Substitutions in a nanobody directed at a YdhG-like protein

A loop tyrosine was the most distinctive residue of the site on the target, a YdhG-like domain-containing protein from a Chloroflexota bacterium. All structures and effects on binding described here came from computation rather than experiment.

Target: MAPTARRRTATTVATYIAALPADQARSLRRLRDTILATAPGGVTEVSYGVPGIRFPNGGRVHFGSRRGGLSLYAGHVSALFAHELTGFTIAGTTIHFTPDHELPIALIKRITRAVLARADERAATAKKRR

Starting nanobody: QVQLQESGGGLVQAGGSLRLSCTASGRTSSIYVMGWFRQAPGKEREFVATVNWFADFTDYADSVKGRFTISRDNAKNTVYLQMNSLKPEDTAVYYCAAIDPDLAEYFGEFTYWGQGTQVTVSS

The predicted pose of the binder on its target:
Amino acid sequence: MAPTARRRTATTVATYIAALPADQARSLRRLRDTILATAPGGVTEVSYGVPGIRFPNGGRVHFGSRRGGLSLYAGHVSALFAHELTGFTIAGTTIHFTPDHELPIALIKRITRAVLARADERAATAKKRR
Amino acid sequence: QVQLQESGGGLVQAGGSLRLSCTASGRTSSIYVMGWFRQAPGKEREFVATVNWFADFTDYADSVKGRFTISRDNAKNTVYLQMNSLKPEDTAVYYCAAIDPDLAEYFGEFTYWGQGTQVTVSS
Repeated sequence: MAPTARRRTATTVATYIAALPADQARSLRRLRDTILATAPGGVTEVSYGVPGIRFPNGGRVHFGSRRGGLSLYAGHVSALFAHELTGFTIAGTTIHFTPDHELPIALIKRITRAVLARADERAATAKKRR
Repeated sequence: QVQLQESGGGLVQAGGSLRLSCTASGRTSSIYVMGWFRQAPGKEREFVATVNWFADFTDYADSVKGRFTISRDNAKNTVYLQMNSLKPEDTAVYYCAAIDPDLAEYFGEFTYWGQGTQVTVSS
């Protein structure tokens, strides 16, 4: 039975993850759940066809499957963790990982907090310019 | 480093159809999302549709849902926008755009843009 047109246009993070191979789905659920537990008020969203989490202060992260692996898109704060990301591939601001070589929970939490701190700084700077 | 070239625009009567194409060339390996925006005279550019380059995940503006379909052909580095049941309100320059997450501060920042193709829908 073919999916309805609404399913193809009404994408959620849950439906994105469910469509992946089991190991990738498990790994992205682990990432998502760790981020949500770290930052109260995070809301899952799909932005331009890519799953992510938006926080109340305007911060956001995205993640997904790419070229047989997984990626975390945490923006420019990723550079702050270059030393801790030894053993992972970083391309610009994108952190690559796999279901067999996942980011440690503690590191995911610290990256999440850095994203939130960056967003607070941006909000404070915008208010001063008014 | 990436060039986007649109084609397929033109003049069409209301209720008609057009298919736009956009081909990416250059260093395309980091592109994650491609899509379409449009800008009517005197208005701000607005989102139309996107497709994830690595999954069958799409996103549409509410104003085009059910009428427009975006698709991709990765072997040709090309995305298509099938526009059906066209209305005069769809008249605009349509821009192809792409996200390179390695260059963007936020995912959703479109880093490459085409030059645009005119679509005119007559009543």

Residues are numbered sequentially along each chain, not by an antibody scheme. The tyrosine, target Y48, was initially surrounded by binder F47, T50, D59, I99 and F110. CDR1 lay against target R66 and Y73, while CDR3 reached toward H76, T93 and R118. Each variant was made from and compared with the best design so far, termed the reference.

(1) Y32E in CDR1 and A104G in CDR3 were together predicted to improve binding. Y32 had rested against target V50, R66 and Y73, whereas E32 formed a salt bridge with R66. G104 stayed at the edge of target H76 and T93, and nearby binder D102 gained a main-chain hydrogen bond to T93. Charge pairing, a more flexible turn or both may have helped. This variant became the reference.

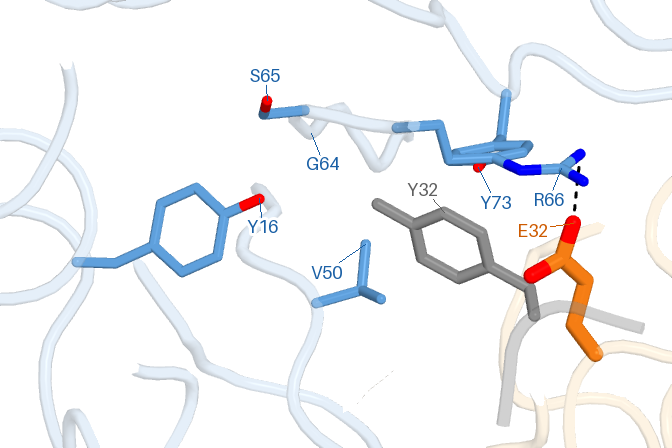
Y32E near target V50, R66 and Y73, with the old side chain gray, the new one orange and target residues blue. Dashes in these pictures mark polar contacts in a single prediction; the text follows the consensus of the predictions, so the two can differ.

(2) With T50I, G104E and F110R, predicted affinity was far lower. Binder T50 and F110 had both flanked target Y48, and G104 had grazed target G75, H76 and T93. The variant could not be placed reliably, so no new contacts were available to explain the decline.

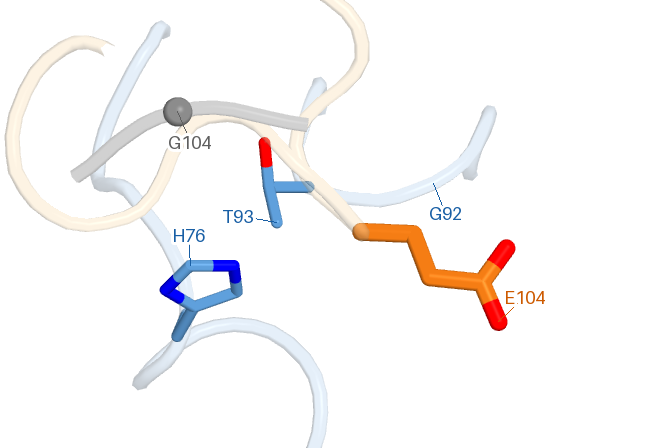
G104E laid onto the earlier design's pose, near target H76, G92 and T93.

(3) The N52Y, F107P variant was much less likely to bind, by the model, and its position on the target was uncertain. N52 had hydrogen-bonded to the target Y48 backbone, and F107 had covered target V50, H62 and Y73. Tyrosine may have been too bulky for the first role, while proline removed an aromatic surface and constrained CDR3.

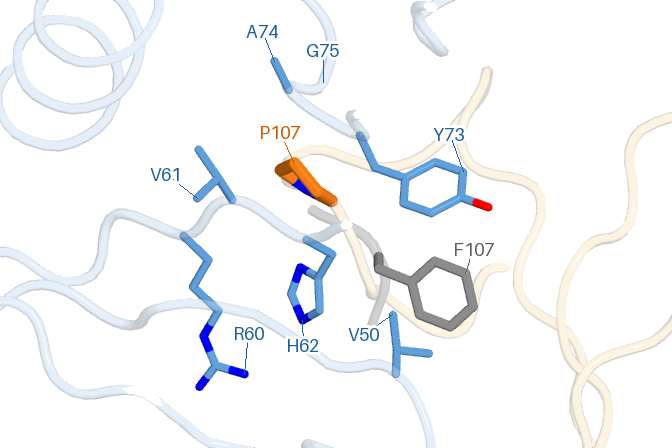
F107P with target V50, H62 and Y73.

(4) A55V and F110W were expected to enhance affinity, and both were carried forward. V55 in CDR2 reached target G49, where alanine had made no lasting contact. W110 stayed against target Y48 and added a hydrogen bond that phenylalanine cannot form, and binder F107 also met this tyrosine. Fuller enclosure of the target loop was a plausible cause.

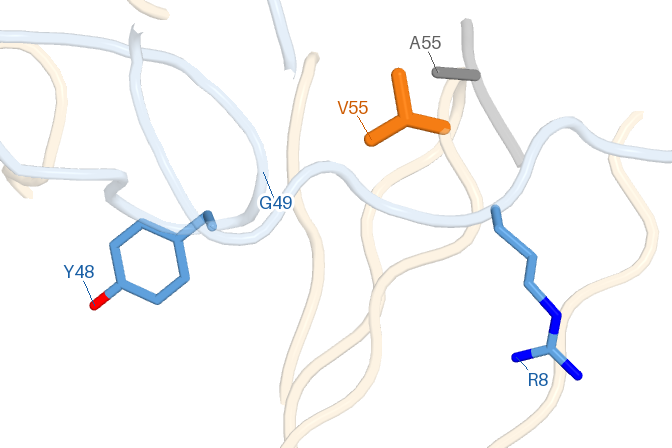
A55V with target R8, Y48 and G49.

(5) F57Y with F107V left predicted affinity essentially unchanged, and the reference was kept. Y57 lay on target Y48 and G49 as before. V107 lost target Y48 but retained V50, H62 and Y73, suggesting that a smaller hydrophobic residue could serve there. New backbone hydrogen bonds to target R66 and T93 may have offset bonds lost to H76 and Y48.

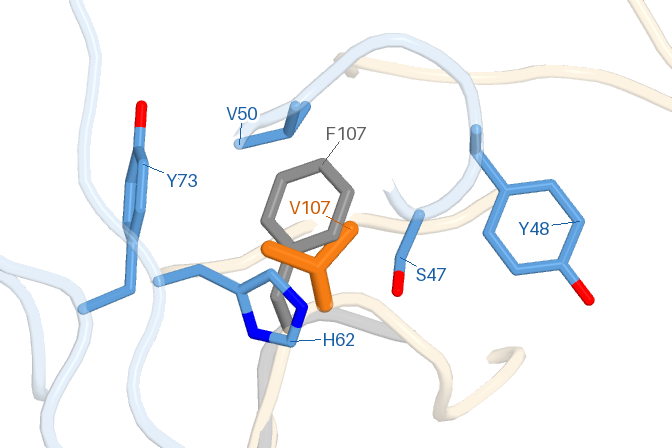
F107V with target Y48, V50, H62 and Y73.

(6) A variant carrying V55Y and I99Q was predicted to bind worse. Y55 left target G49 for Y16 and V50, hydrogen-bonding to Y16 and the S65 backbone. Q99 still touched target Y48, but binder W110 lost its hydrogen bond there. A polar amide beside that ring may have cost more than the new contacts returned.

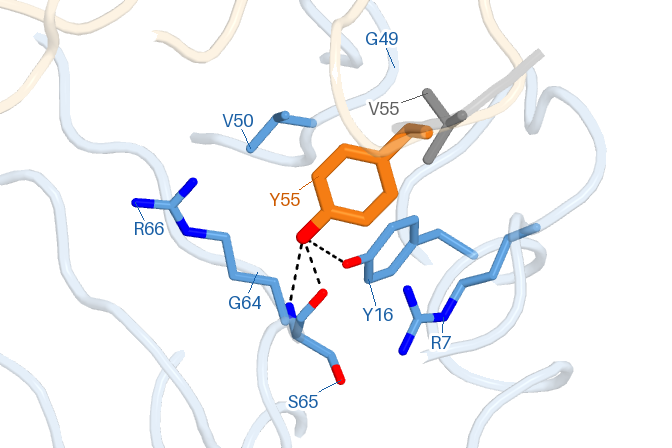
V55Y with target Y16, G49, V50 and S65.

(7) Combining E32R, F57Y and L103A was expected to reduce affinity sharply. R32 hydrogen-bonded to target Y73 but put a positive charge beside target R66 in place of the salt bridge. Backbone bonds from binder positions 102 and 103 to target T93 and H76 also disappeared. Since Y57 preserved its contacts, repulsion and a loosened CDR3 were the likelier causes.

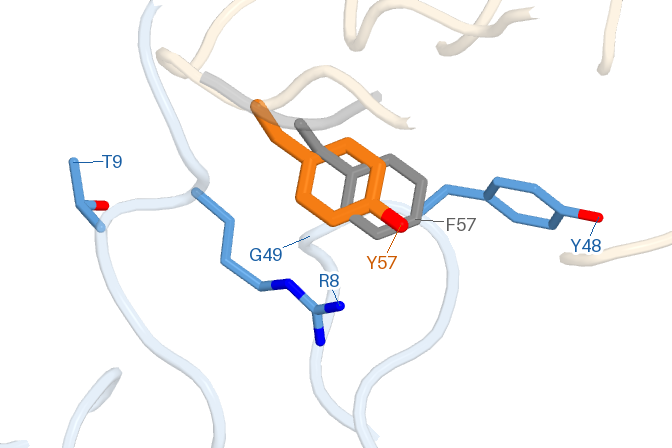
F57Y with target R8, T9, Y48 and G49.

(8) Predicted affinity fell steeply with S30R and G104R. R30 only brushed target R66, where serine had made no stable contact, and R104 engaged target H76 and T93 no more closely than glycine had. The binder shifted, separating its F107 from target Y73. Long cationic side chains probably suited this arginine-rich site poorly.

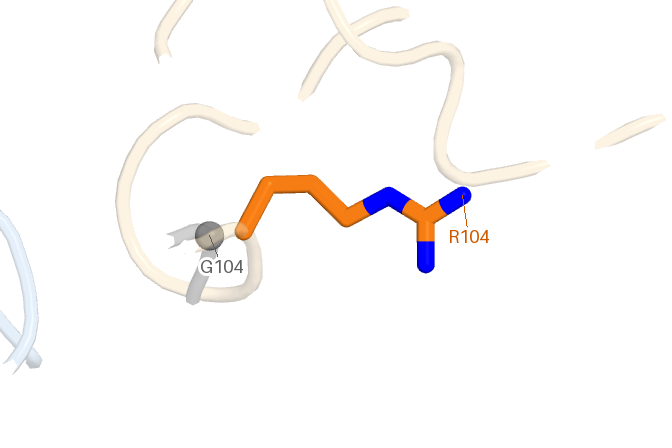
G104R, with no target residue near enough to be drawn.

(9) T50V and E105S made binding less likely, by the model. The new valine met target Y48 as threonine had, although binder F107 lost its contact and W110 its hydrogen bond there. E105 had hydrogen-bonded to target H76 and paired with R118, whereas the short, neutral serine held no steady contact. Loss of that charge pair plausibly contributed.

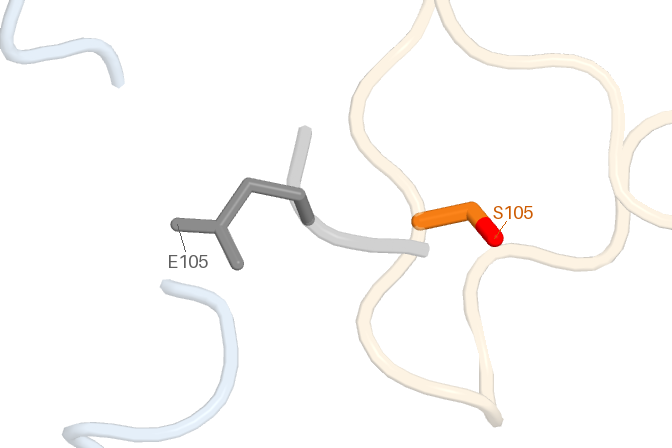
E105S, with the old binder laid onto the new pose and no target residue near enough to be drawn.

(10) E32Q, together with the reversions V55A and W110F, gave lower predicted affinity. Q32 hydrogen-bonded to target Y73 but lacked the charge to pair with R66. The reversions removed a contact with target G49 and the indole hydrogen bond to Y48. These losses could not be weighed separately.

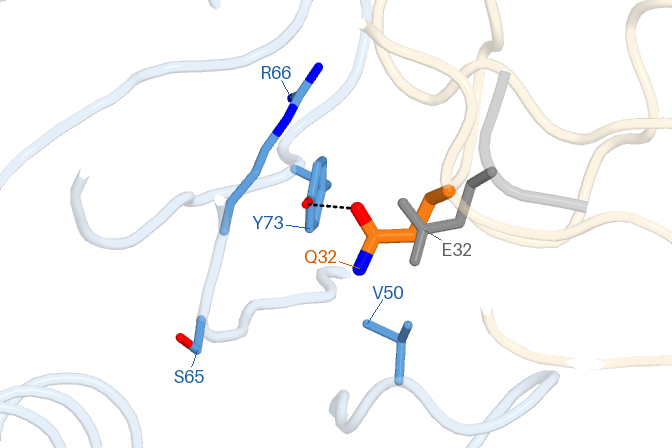
E32Q with target V50, S65, R66 and Y73.

(11) With F54M and Y106D, the nanobody was predicted to bind worse. M54 remained against target R66, and D106 kept contact with target R60 while adding a salt bridge. The contacts did not readily explain the result, though the loss of aromatic surface or the cost of desolvating aspartate may have mattered.

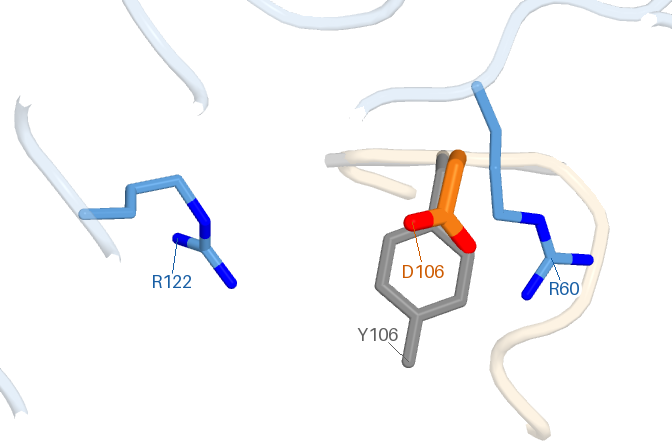
Y106D with target R60 and R122.

(12) D56N, Y106S and G108S gave higher predicted affinity, and this variant became the reference. Whereas Y106 had leaned on target R60, S106 settled against target H62 and Y73 and hydrogen-bonded to H62. N56 gave up a salt bridge with target R6, and neither it nor S108 made a persistent contact. Binder E32 and G104 gained hydrogen bonds to target Y73 and T93, respectively, while bonds to H76 were lost. A closer fit against the target strands may have outweighed the losses.

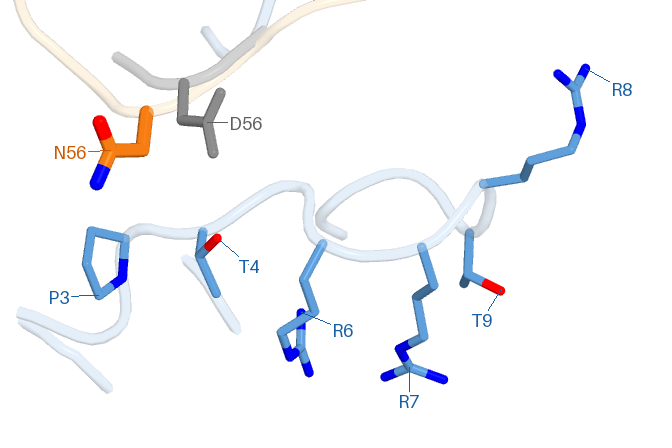
D56N with target R6, R7, R8 and T9.

(13) The S29N, E32L, I99V variant was predicted to bind far worse. L32 rested on target V50 and Y73 but could form neither the R66 salt bridge nor the Y73 hydrogen bond. The shorter V99 no longer reached target Y48, and N29 remained peripheral. Binder D102 paired with R66 instead, apparently without making up the difference.

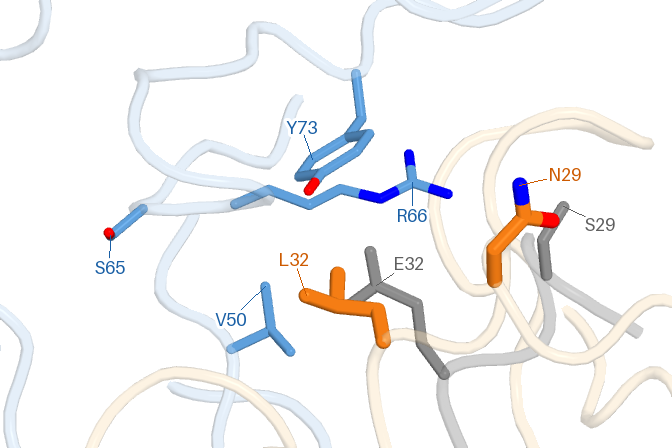
E32L and S29N with target V50, S65, R66 and Y73.

(14) F54Y and S106R were expected to reduce affinity. Y54 made only glancing contact with target R66, against which phenylalanine had packed. R106 abandoned the serine's contacts with target H62 and Y73 and approached target R60, probably incurring repulsion.

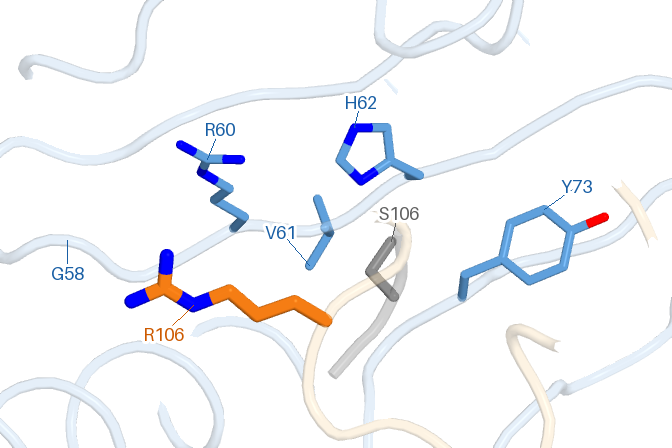
S106R with target R60, H62 and Y73.

(15) By the model, binding was far less likely with N52F and F57N, and no dependable arrangement of the complex emerged. The substitutions removed the amide that had bonded to the target Y48 backbone and the ring that had covered Y48 and G49. As in variant 3, an aromatic residue may have fitted poorly at position 52, though it was never tested alone.

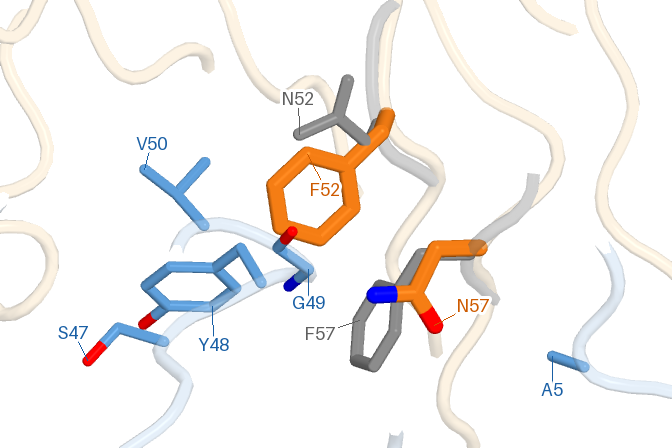
N52F and F57N laid onto the earlier design's pose, near target S47, Y48, G49 and V50.

(16) F57Y, L103G and G104W lowered predicted affinity greatly. W104 lost the glycine's backbone bond to target T93 and only skimmed G75, while position 103 stayed marginal. The binder moved, its Y57 leaving target Y48 and its V55 leaving G49. Together with variants 2 and 8, this suggested little tolerance for bulk at position 104.

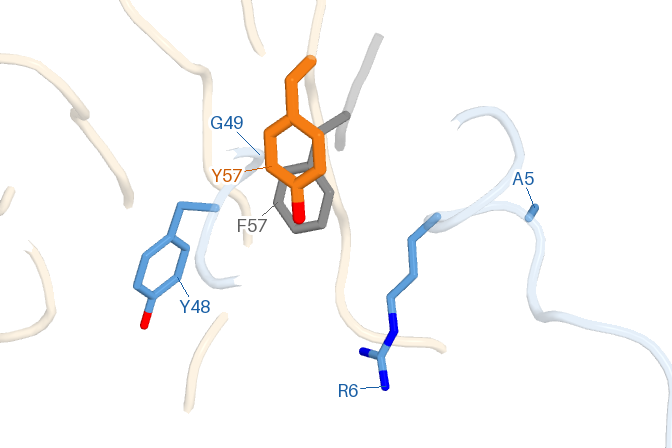
F57Y with target A5, R6, Y48 and G49.

(17) The reversions N56D and S106Y produced a variant predicted to bind worse. D56 hardly met the target and did not recover its salt bridge. Y106 turned from target H62 and Y73 toward G58, G59 and R60. Because S108 was retained, the result implied that N56, S106 or both had contributed in variant 12, with the contacts pointing toward S106.

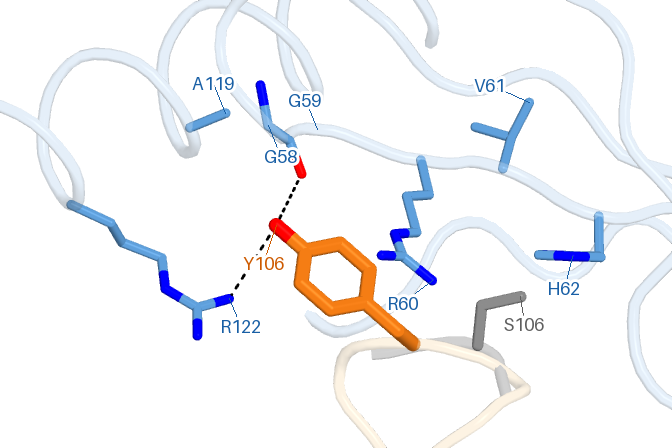
S106Y with target G58, G59, R60 and H62.

The best design was variant 12, which carried Y32E, A55V, D56N, A104G, Y106S, G108S and F110W. It was predicted to bind far better than the starting nanobody, and its interface was modelled with confidence.

Final nanobody: QVQLQESGGGLVQAGGSLRLSCTASGRTSSIEVMGWFRQAPGKEREFVATVNWFVNFTDYADSVKGRFTISRDNAKNTVYLQMNSLKPEDTAVYYCAAIDPDLGESFSEWTYWGQGTQVTVSS

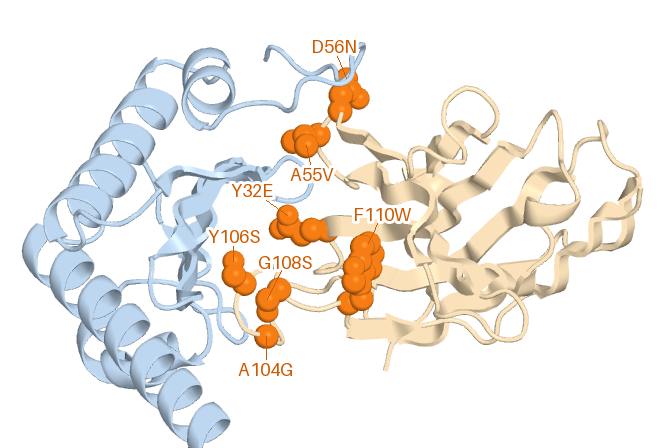
The final complex, with the target pale blue, the binder pale orange and side chains that differ from the start as orange spheres.

The predictions favored a largely hydrophobic enclosure of target Y48 and G49, built from binder V33, T50, V55, F57, I99, F107 and W110, with N52 bonding to the loop backbone. They also favored acidic residues at binder positions 32 and 105, opposite target R66 and R118, and phenylalanine at 54 against R66. In CDR3, the preferred arrangement had P101, D102 and a glycine at 104 bonding through their backbones to target T93, and a small polar residue at 106 against target H62 and Y73. Disfavored variants included those with positive charge near target R60 or R66, aromatic residues at binder position 52, large side chains at 104, a shorter or polar residue at 99, or proline at 107. Because substitutions were always made in combination, each of these preferences remained an inference.